The target is a tail assembly chaperone from the bacterial family Atopobiaceae; the sequence shown may be only one domain of it.

Target sequence: MARNEKSDFDKLVEEVGTHDHIVIDDGDGNEYTIRYPRAVVRKMESNGTTIDSVQEELAEGTLHGAEQFVKDFVLPGLKSDQPKMTFDEALELWEAIGDKETLISYMSVLFTQGVRAITGNPITESRMKFRLV

The site is mostly helical. One stretch runs from Ile51 to Glu60 and continues into a loop at Gly61 and Thr62, a second includes Asp8 and Leu12, and a third runs from Glu101 to Ser108. Greasy side chains sit among acidic ones. The binder is an antibody Fv, a heavy-chain and a light-chain variable domain, each numbered sequentially from its first residue.

Starting binder: VH: DVQLQESGPSLVKPSQTLSLTCSVTGDSLTGPFDSWIRKFPGNRLEYMGYVLFIVFKRYNPSLKSRISITRDTSKNQYYLDLNSVTTEDTATYYCANINGEYWGQGTLVTVSA VL: DIVLTQSPATLSVTPGNSVSLSCRASQSVDSRLHWYQQKSHESPRLLIKYASTLESGIPSRFSGSGSGTDFTLSINSVETEDFGMYFCQQNYKGRITFGGGTKLEIK

The two are predicted to dock like this:
């Protein structure tokens, strides 16, 4: 039985490509940017935030877990370009967004971009070559 | 009112892939309904795993190399694929939301030559 | 993985008597412990969530207690409709596991 060569995550990585941020338009003339530069990711990791910890928060299926997800994952991404963003403001914005599945998927790709650049192959063709000697 | 319904084959041969679908219906969807549980002969329950959004997946370690849970939100469906089945995979399979508030009726899958 | 040990494995009871079922976790799950009932030929039904909160529509003769590692499901004045399997389930940090179950049967 043949199946797709690419995982769902690999398809998302291709879709995100070289983009490094998301713009949210609230429909009232305001725009908000979500970004995960390496400095932000390092701070999030120092506070214990990883893809695994975010998954654990969401899997609780409680108000506490959902709010921790916003505090630990969503808010740091928003504070990158909106440094005065509060948790309550981020939560209000998050509650209003449609298609949260697509948004979370893009955010997860952006959050992991730095690690994948170090451990994986580049999206574009590399001009660098190596050989064993 | 939320309802879950499992569908798929009732008989699978050893070494094949067991593939099941969970269909979700109702007036409102309260979130992803994307976990699978099975009940063995002898009344033992095993939590197989869940998916929350496309990137947050967790599988029972005993199944990790064989299991895949996926979702298609446009169809309100979740899927279970269990590879390389043996007779020990004979069980009643349930889909349920992660909080256990809603369960499908269950579907008996027999693995037999 | 967090192992949940339920005892006794089988409990025989005459209707009208009260019983307690035990669930012990291999490490603390705080209050992230839930109880399910499964009667013959039915899907599991959530009874108690978060150790002690009764799910809507569940009779008040059911109650739960405990936190950390030791949890109890109590049934006051067992009715004939209560016979079947009882499972505890934990969801500490999304690492969901079930206990082995207790069969409640007529004496």
């Amino acid at each position: 039985m043949a199946r797709n060569e690419k995982s769902d995550f690999d398809k998302l990585v291709e879709e995100v490509g070289t983009h490094d941020h998301i713009v949210i338009d609230d429909g009232d003339g305001n725009e908000y940017t979500i970004r995960y530069p390496r400095a932000v990711v390092r701070k999030m990791e120092s506070n214990g935030t990883t893809i695994d910890s975010v998954q654990e928060e969401l899997a609780e299926g409680t108000l506490h877990g959902a709010e921790q997800f916003v505090k630990d994952f969503v808010l740091p991404g928003l504070k990158s370009d909106q440094p005065k963003m509060t948790f309550d403001e981020a939560l209000e914005l998050w509650e209003a967004i449609g298609d949260k599945e697509t948004l979370i998927s893009y955010m997860s790709v952006l959050f992991t971009q730095g690690v994948r650049a170090i451990t994986g192959n580049p999206i574009t063709e590399s001009r660098m070559k190596f050989r064993l000697v | 009112d939320v309802q879950l319904q499992e569908s798929g084959p009732s008989l699978v041969k050893p070494s094949q892939t067991l593939s099941l679908t969970c269909s979700v219906t109702g007036d409102s969807l309260t979130g992803p309904f994307d976990s699978w549980i099975r009940k063995f002969p002898g009344n033992r329950l095993e939590y197989m795993g869940y998916v929350l959004f496309i990137v947050f997946k967790r599988y029972n370690p005993s199944l990790k190399s064989r299991i895949s849970i996926t979702r298609d939100t446009s169809k309100n469906q979740y899927y279970l694929d269990l590879n390389s089945v043996t007779t020990e995979d004979t069980a009643t399979y349930y889909c349920a939301n992660i909080n256990g508030e809603y369960w499908g009726q269950g579907t008996l899958v027999t693995v037999s030559a | 993985d967090i192992v949940l040990t339920q005892s006794p494995a089988t409990l025989s009871v005459t209707p009208g008597n009260s019983v307690s079922l035990s669930c012990r976790a291999s490490q603390s799950v705080d209050s992230r412990l839930h109880w399910y009932q499964q009667k013959s030929h039915e899907s599991p039904r959530l009874l108690i969530k978060y150790a002690s909160t009764l799910e809507s529509g569940i009779p008040s003769r059911f109650s739960g207690s405990g936190s950390g590692t030791d949890f109890t499901l109590s049934i006051n004045s067992v009715e004939t409709e209560d016979f079947g399997m009882y499972f505890c389930q934990q969801n500490y940090k999304g690492r969901i596991t079930f206990g082995g179950g207790t069969k409640l049967e007529i004496k």

Every structure here is computed, and every verdict on binding is a prediction drawn from the modelled interface, not a laboratory measurement. In each round, mutations are tried on the baseline, the best design so far.

## Round 1: light-chain positions 32 and 96

Light-chain Arg32 to Leu removes a salt bridge with the target's Glu60, while light-chain Ile96 to Phe enlarges a side chain with no steady target contact. Assuming this double variant were built, would it beat the starting design at binding the target?

Most likely, yes, and by a large predicted margin, so it becomes the baseline. Leu32 now rests against Glu60, and Phe96 reaches the target's Ala59. The added aromatic surface may help, but the two mutations came together and neither can claim the gain.

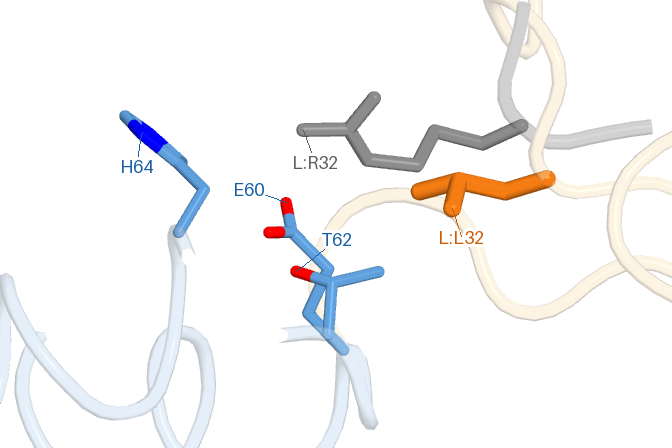
Light-chain Arg32 to Leu, old side chain in gray and new in orange, with target residues Glu60, Thr62 and His64 in blue. Each close-up shows one of several predicted models, with close polar atoms joined by dashes; some don't hold up in repeat predictions, and the text doesn't count them.

## Round 2: heavy-chain positions 32, 54 and 56

Three heavy-chain mutations arrive at once: Pro32 to Leu, Ile54 to Leu and Phe56 to Ile. Pro32 touches target Glu101; Ile54 touches Asp8, Leu12 and Glu101; Phe56 nestles among Ile51, Val54, Gln55, Leu58 and Ile104. How does the variant stack up against the baseline on binding?

Far behind it, by prediction, so the baseline stays. Leu32 finds no steady contact, Leu54 loses Glu101, and Ile56 keeps only Gln55. The smaller side chain at 56 probably fills the greasy pocket less well, though the trio isn't separated.

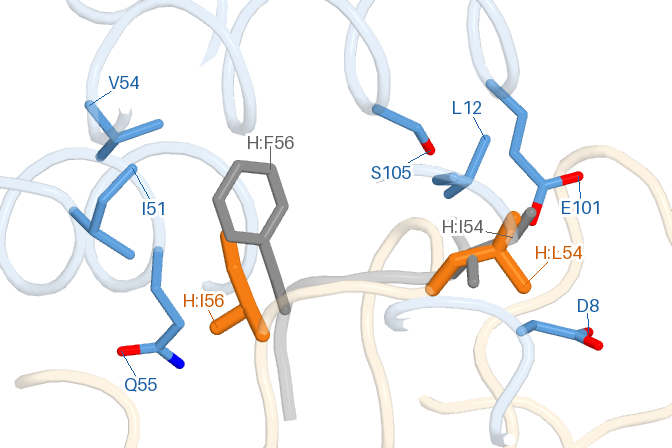
Heavy-chain Phe56 to Ile and Ile54 to Leu, with target residues Asp8, Leu12, Ile51, Val54, Gln55, Glu101 and Ser105.

## Round 3: heavy-chain positions 32 and 53, light-chain position 32

Now heavy-chain Pro32 becomes Gln, heavy-chain Phe53 becomes Leu, and light-chain Leu32 becomes Pro. The old residues touch Glu101, Glu101 with Ile104, and Glu60 of the target, respectively. Might this set of changes make the binder a weaker binder of the target?

Yes, a much weaker one is predicted, and the baseline stays. Leu53 keeps both of Phe53's contacts, but the two residues at position 32 have only marginal ones. Heavy-chain Asp72 also ends up near the target's Asp8, and that pairing of like charges may be part of the cost.

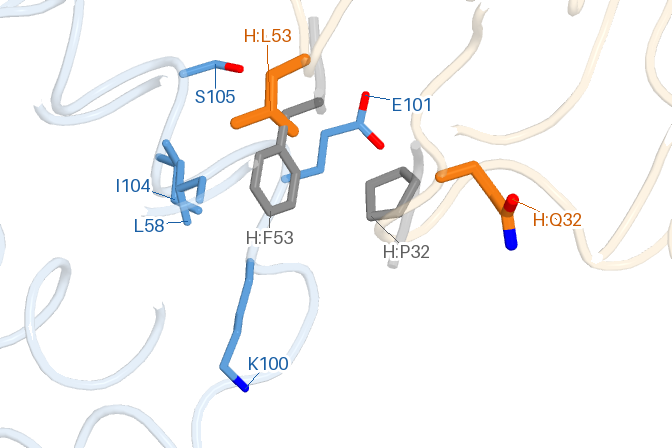
Heavy-chain Phe53 to Leu and Pro32 to Gln, with target residues Leu58, Lys100, Glu101, Ile104 and Ser105.

## Round 4: heavy-chain position 52 and light-chain position 91

Heavy-chain Leu52 to His replaces a side chain lying against the target's Gln55, Leu58 and Ala59. Light-chain Asn91 to Ser replaces one that hydrogen-bonds to the backbone of Ala59 and Glu60. If this variant were built, would it beat the baseline?

Probably not; it is predicted to fall short, and the baseline stays. His52 keeps only Leu58, and Ser91 makes no steady contact. A polar ring is likely a poorer partner than Leu for Leu58 and Ala59, but the loss at position 91 may matter as much.

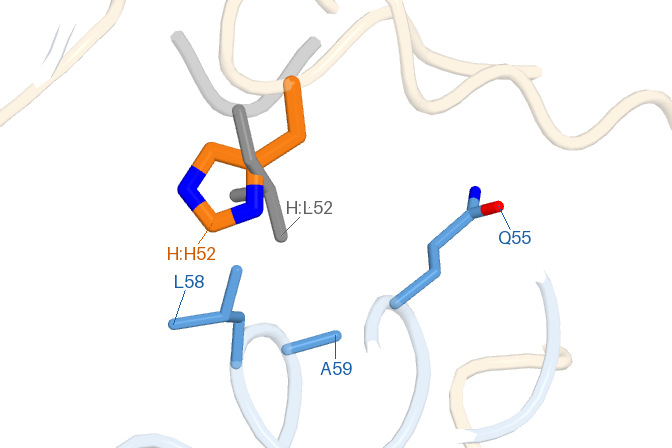
Heavy-chain Leu52 to His, with target residues Gln55, Leu58 and Ala59.

## Round 5: heavy-chain position 99

A single mutation this time: heavy-chain Asn99 to Phe. In the baseline, Asn99 only grazes the target's Gly61. Where does the variant stand against the baseline on binding?

Ahead of it, the model predicts, and it becomes the new baseline. Phe99 covers Ala59, Glu60 and Gly61, and heavy-chain Tyr50 gains a hydrogen bond to Gln55. Since nothing else was mutated, the gain belongs to this change, probably because a large aromatic buries more surface than Asn.

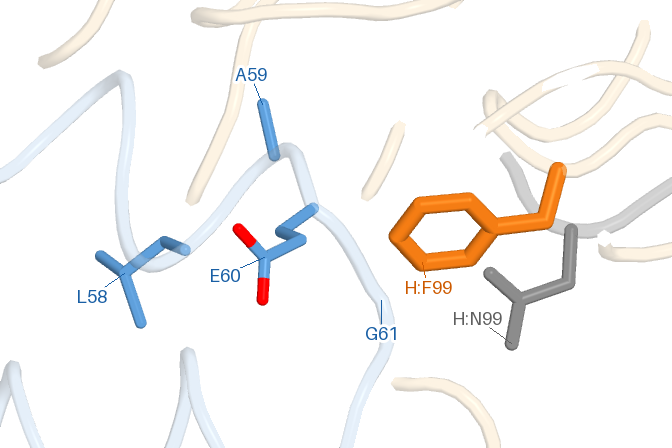
Heavy-chain Asn99 to Phe, with target residues Leu58, Ala59, Glu60 and Gly61.

## Round 6: heavy-chain position 55 and light-chain position 95

Heavy-chain Val55, which touches the target's Ser105, becomes Thr. Light-chain Arg95, which has no steady contact in this baseline, becomes Ala. I wonder, does the pair make this a weaker binder?

Not weaker, just equivalent, as far as the prediction can tell; the baseline is kept. Thr55 leans on Ser108 instead, and Ala95 touches nothing steadily. Val and Thr are close in size, which may be why the swap is tolerated.

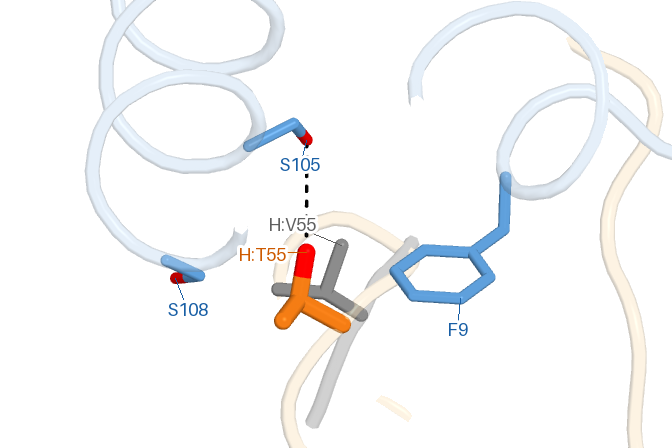
Heavy-chain Val55 to Thr, with target residues Phe9, Ser105 and Ser108.

## Round 7: heavy-chain positions 54 and 99

Heavy-chain Ile54, in contact with the target's Asp8 and Glu101, becomes Tyr. Heavy-chain Phe99, which covers Ala59, Glu60 and Gly61, becomes Ser. Would this variant, if made, bind better than the baseline?

Probably not; it is expected to fall short, and the baseline stays. Tyr54 adds a contact with Leu12, but Ser99 has no steady contact at all. Losing the aromatic at 99 is the likelier cause, given round 5, though the pair is not separated.

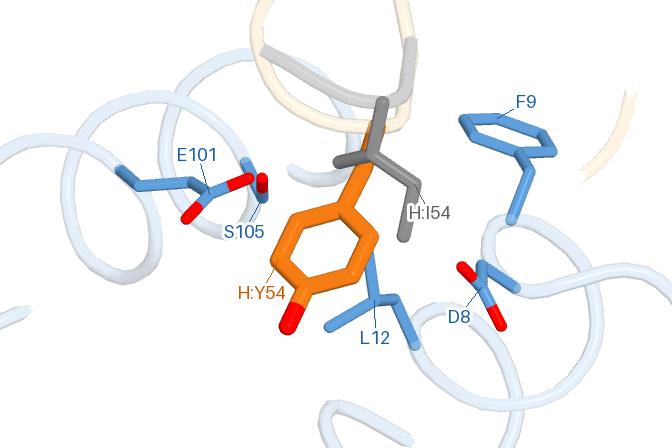
Heavy-chain Ile54 to Tyr, with target residues Asp8, Phe9, Leu12, Glu101 and Ser105.

## Round 8: heavy-chain position 56

Heavy-chain Phe56 to Gly comes alone. Phe56 sits among the target's Ile51, Val54, Gln55, Leu58 and Ile104. How does the variant compare with the baseline?

Behind it, by prediction, so the baseline stays. Gly56 has only a marginal contact with Gln55, and neighboring Phe53, Val55 and Phe99 each lose a contact too. With no side chain, Gly presumably leaves the greasy pocket empty, and here the loss can be pinned on position 56.

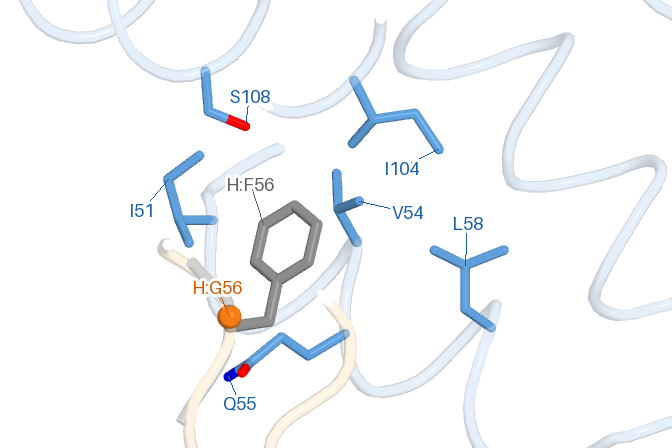
Heavy-chain Phe56 to Gly, with target residues Ile51, Val54, Gln55, Leu58, Ile104 and Ser108.

## Round 9: heavy-chain positions 33 and 58, light-chain position 92

Heavy-chain Phe33 to Ser and light-chain Tyr92 to Leu alter residues without steady target contacts. Heavy-chain Arg58 to Tyr gives up salt bridges with the target's Asp52 and Glu56. Could you tell me whether the trio weakens the binder?

Not weaker; stronger, in fact, is the prediction, and this is the new baseline. Ser33 still touches nothing steadily, while Tyr58 and Leu92 make only marginal contacts. Elsewhere, heavy-chain Lys57 forms a salt bridge with Asp8, an attraction of opposite charges that may help offset those lost. Which mutation matters remains open.

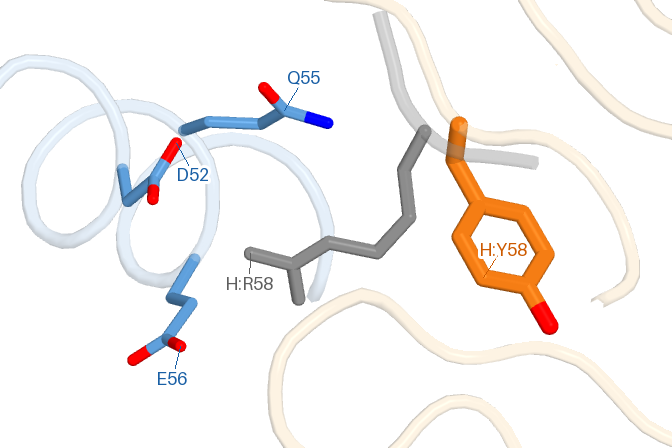
Heavy-chain Arg58 to Tyr, with target residues Asp52, Gln55 and Glu56.

## Round 10: light-chain position 32

Light-chain Leu32, resting against the target's Glu60, becomes Ser. Assuming this variant were built, would it outdo the baseline?

Probably not; the two are predicted to be about even, and the baseline is kept. Ser32 has no steady contact. A greasy Leu beside a charged Glu may never have contributed much.

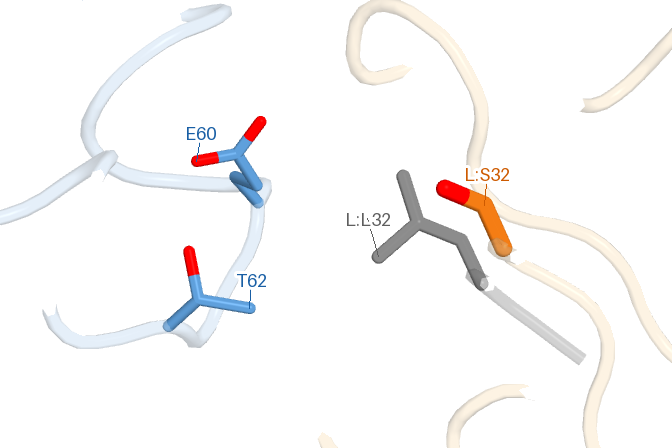
Light-chain Leu32 to Ser, with target residues Glu60 and Thr62.

## Round 11: heavy-chain positions 53 and 58

Heavy-chain Phe53, set against the target's Leu58, Glu101 and Ile104, becomes Trp. Heavy-chain Tyr58, with its marginal contact to Gln55, becomes Gln. How does this pair fare beside the baseline?

Behind it, the model predicts, and the baseline stays. Yet Trp53 touches the same three residues, and Gln58 still has its slight contact with Gln55. The contacts don't explain the result; Trp's extra bulk may fit less comfortably, but that is a guess.

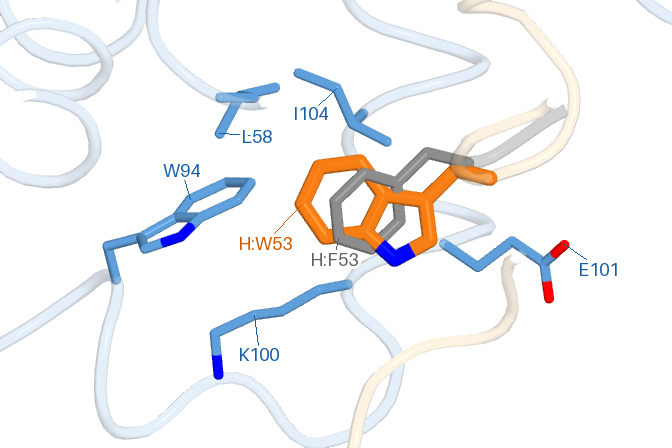
Heavy-chain Phe53 to Trp, with target residues Leu58, Trp94, Lys100, Glu101 and Ile104.

## Round 12: heavy-chain position 54 and light-chain position 96

Heavy-chain Ile54, touching the target's Asp8 and Glu101, becomes His. Light-chain Phe96, only just in reach of Ala59, becomes Tyr. Do these changes make a weaker binder?

Yes, a weaker one is predicted, and the baseline stays. This happens despite new hydrogen bonds, from His54 to Glu101 and from Tyr96 to the backbone of Ala59. The salt bridge between heavy-chain Lys57 and Asp8 disappears, and losing that charge pairing may outweigh the gains.

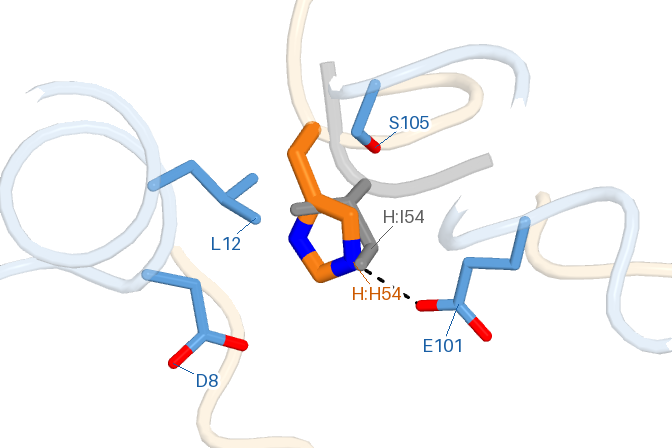
Heavy-chain Ile54 to His, with target residues Asp8, Leu12, Glu101 and Ser105.

## Round 13: heavy-chain positions 54 and 56

Heavy-chain Ile54 to Val trims a side chain touching the target's Asp8 and Glu101. Heavy-chain Phe56 to His changes the one among Ile51, Val54, Gln55, Leu58 and Ile104. Would the result beat the baseline?

Probably not; it is predicted to fall far short, and the baseline stays. Val54 keeps both contacts, but His56 keeps only Gln55. A smaller, more polar ring is likely a poor match for that greasy pocket, though the mutations were made together.

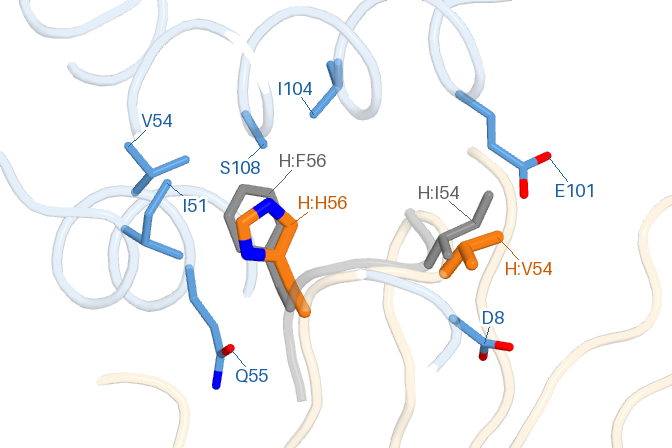
Heavy-chain Phe56 to His and Ile54 to Val, with target residues Asp8, Ile51, Val54, Gln55, Glu101, Ile104 and Ser108.

## Round 14: heavy-chain positions 54 and 58, light-chain position 95

Heavy-chain Ile54, against the target's Asp8 and Glu101, becomes Gly. Heavy-chain Tyr58, lightly touching Gln55, becomes Asp. Light-chain Arg95, in a salt bridge with Glu56 in this baseline, becomes Ser. Where does that leave the variant?

Behind the baseline, by prediction, so the baseline stands. Gly54 and Asp58 make only marginal contacts, and Ser95 makes none that is steady. Losing Arg95's positive charge opposite Glu56 may contribute, but the three changes can't be told apart.

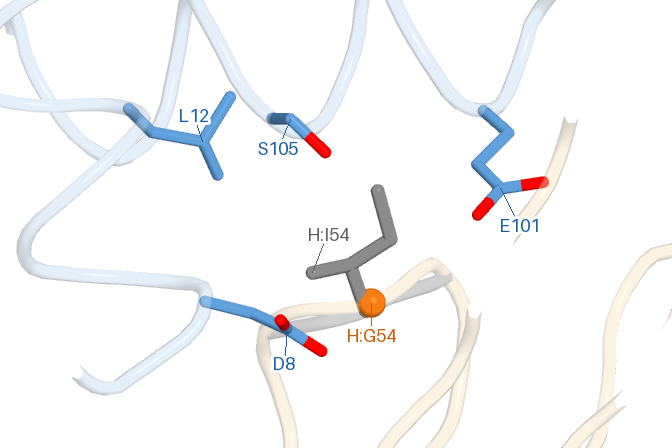
Heavy-chain Ile54 to Gly, with target residues Asp8, Leu12, Glu101 and Ser105.

## What this target wants

The overall best is the round 9 design, predicted to bind far better than the start. It carries heavy-chain Phe33 to Ser, Arg58 to Tyr and Asn99 to Phe, and light-chain Arg32 to Leu, Tyr92 to Leu and Ile96 to Phe.

Final binder: VH: DVQLQESGPSLVKPSQTLSLTCSVTGDSLTGPSDSWIRKFPGNRLEYMGYVLFIVFKYYNPSLKSRISITRDTSKNQYYLDLNSVTTEDTATYYCANIFGEYWGQGTLVTVSA VL: DIVLTQSPATLSVTPGNSVSLSCRASQSVDSLLHWYQQKSHESPRLLIKYASTLESGIPSRFSGSGSGTDFTLSINSVETEDFGMYFCQQNLKGRFTFGGGTKLEIK

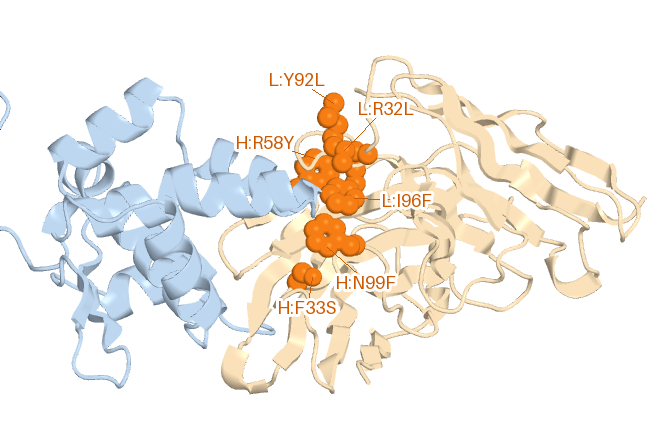
The whole final complex, target in pale blue and binder in pale orange, with side chains that differ from the start as orange spheres.

The predictions favor a large aromatic at two heavy-chain positions above all. Phe56 fills the pocket formed by Ile51, Val54, Leu58 and Ile104; Gly alone is worse there, and Ile and His sit in variants that fall far behind. Phe99 covers Ala59 to Gly61 and beats Asn on its own.

Around them, the evidence is softer because mutations came together. Phe is favored at heavy-chain 53, where variants with Leu or Trp lose, and Leu at 52 over His. Ile54 outlasts Leu, Tyr, His, Val and Gly, though never in a solo test. Pro32 likewise outlasts Leu and Gln. Heavy-chain 55 seems to accept Val or Thr, and light-chain 32 accepts Leu or Ser.

The acidic rim suits positive charge: in the final model, heavy-chain Lys57 pairs with Asp8, heavy-chain Arg71 with Glu101, and light-chain Arg95 with Glu56. Still, round 9 gives up Arg58's salt bridges and gains, so not every charge pair is essential. Light-chain Asn91, bonded to the target's backbone, also looks worth keeping.

What the predictions advise against is shrinking Phe56 or making it polar, and stripping the aromatic from 99. More tentatively, they caution against bringing negative charge close to Asp8.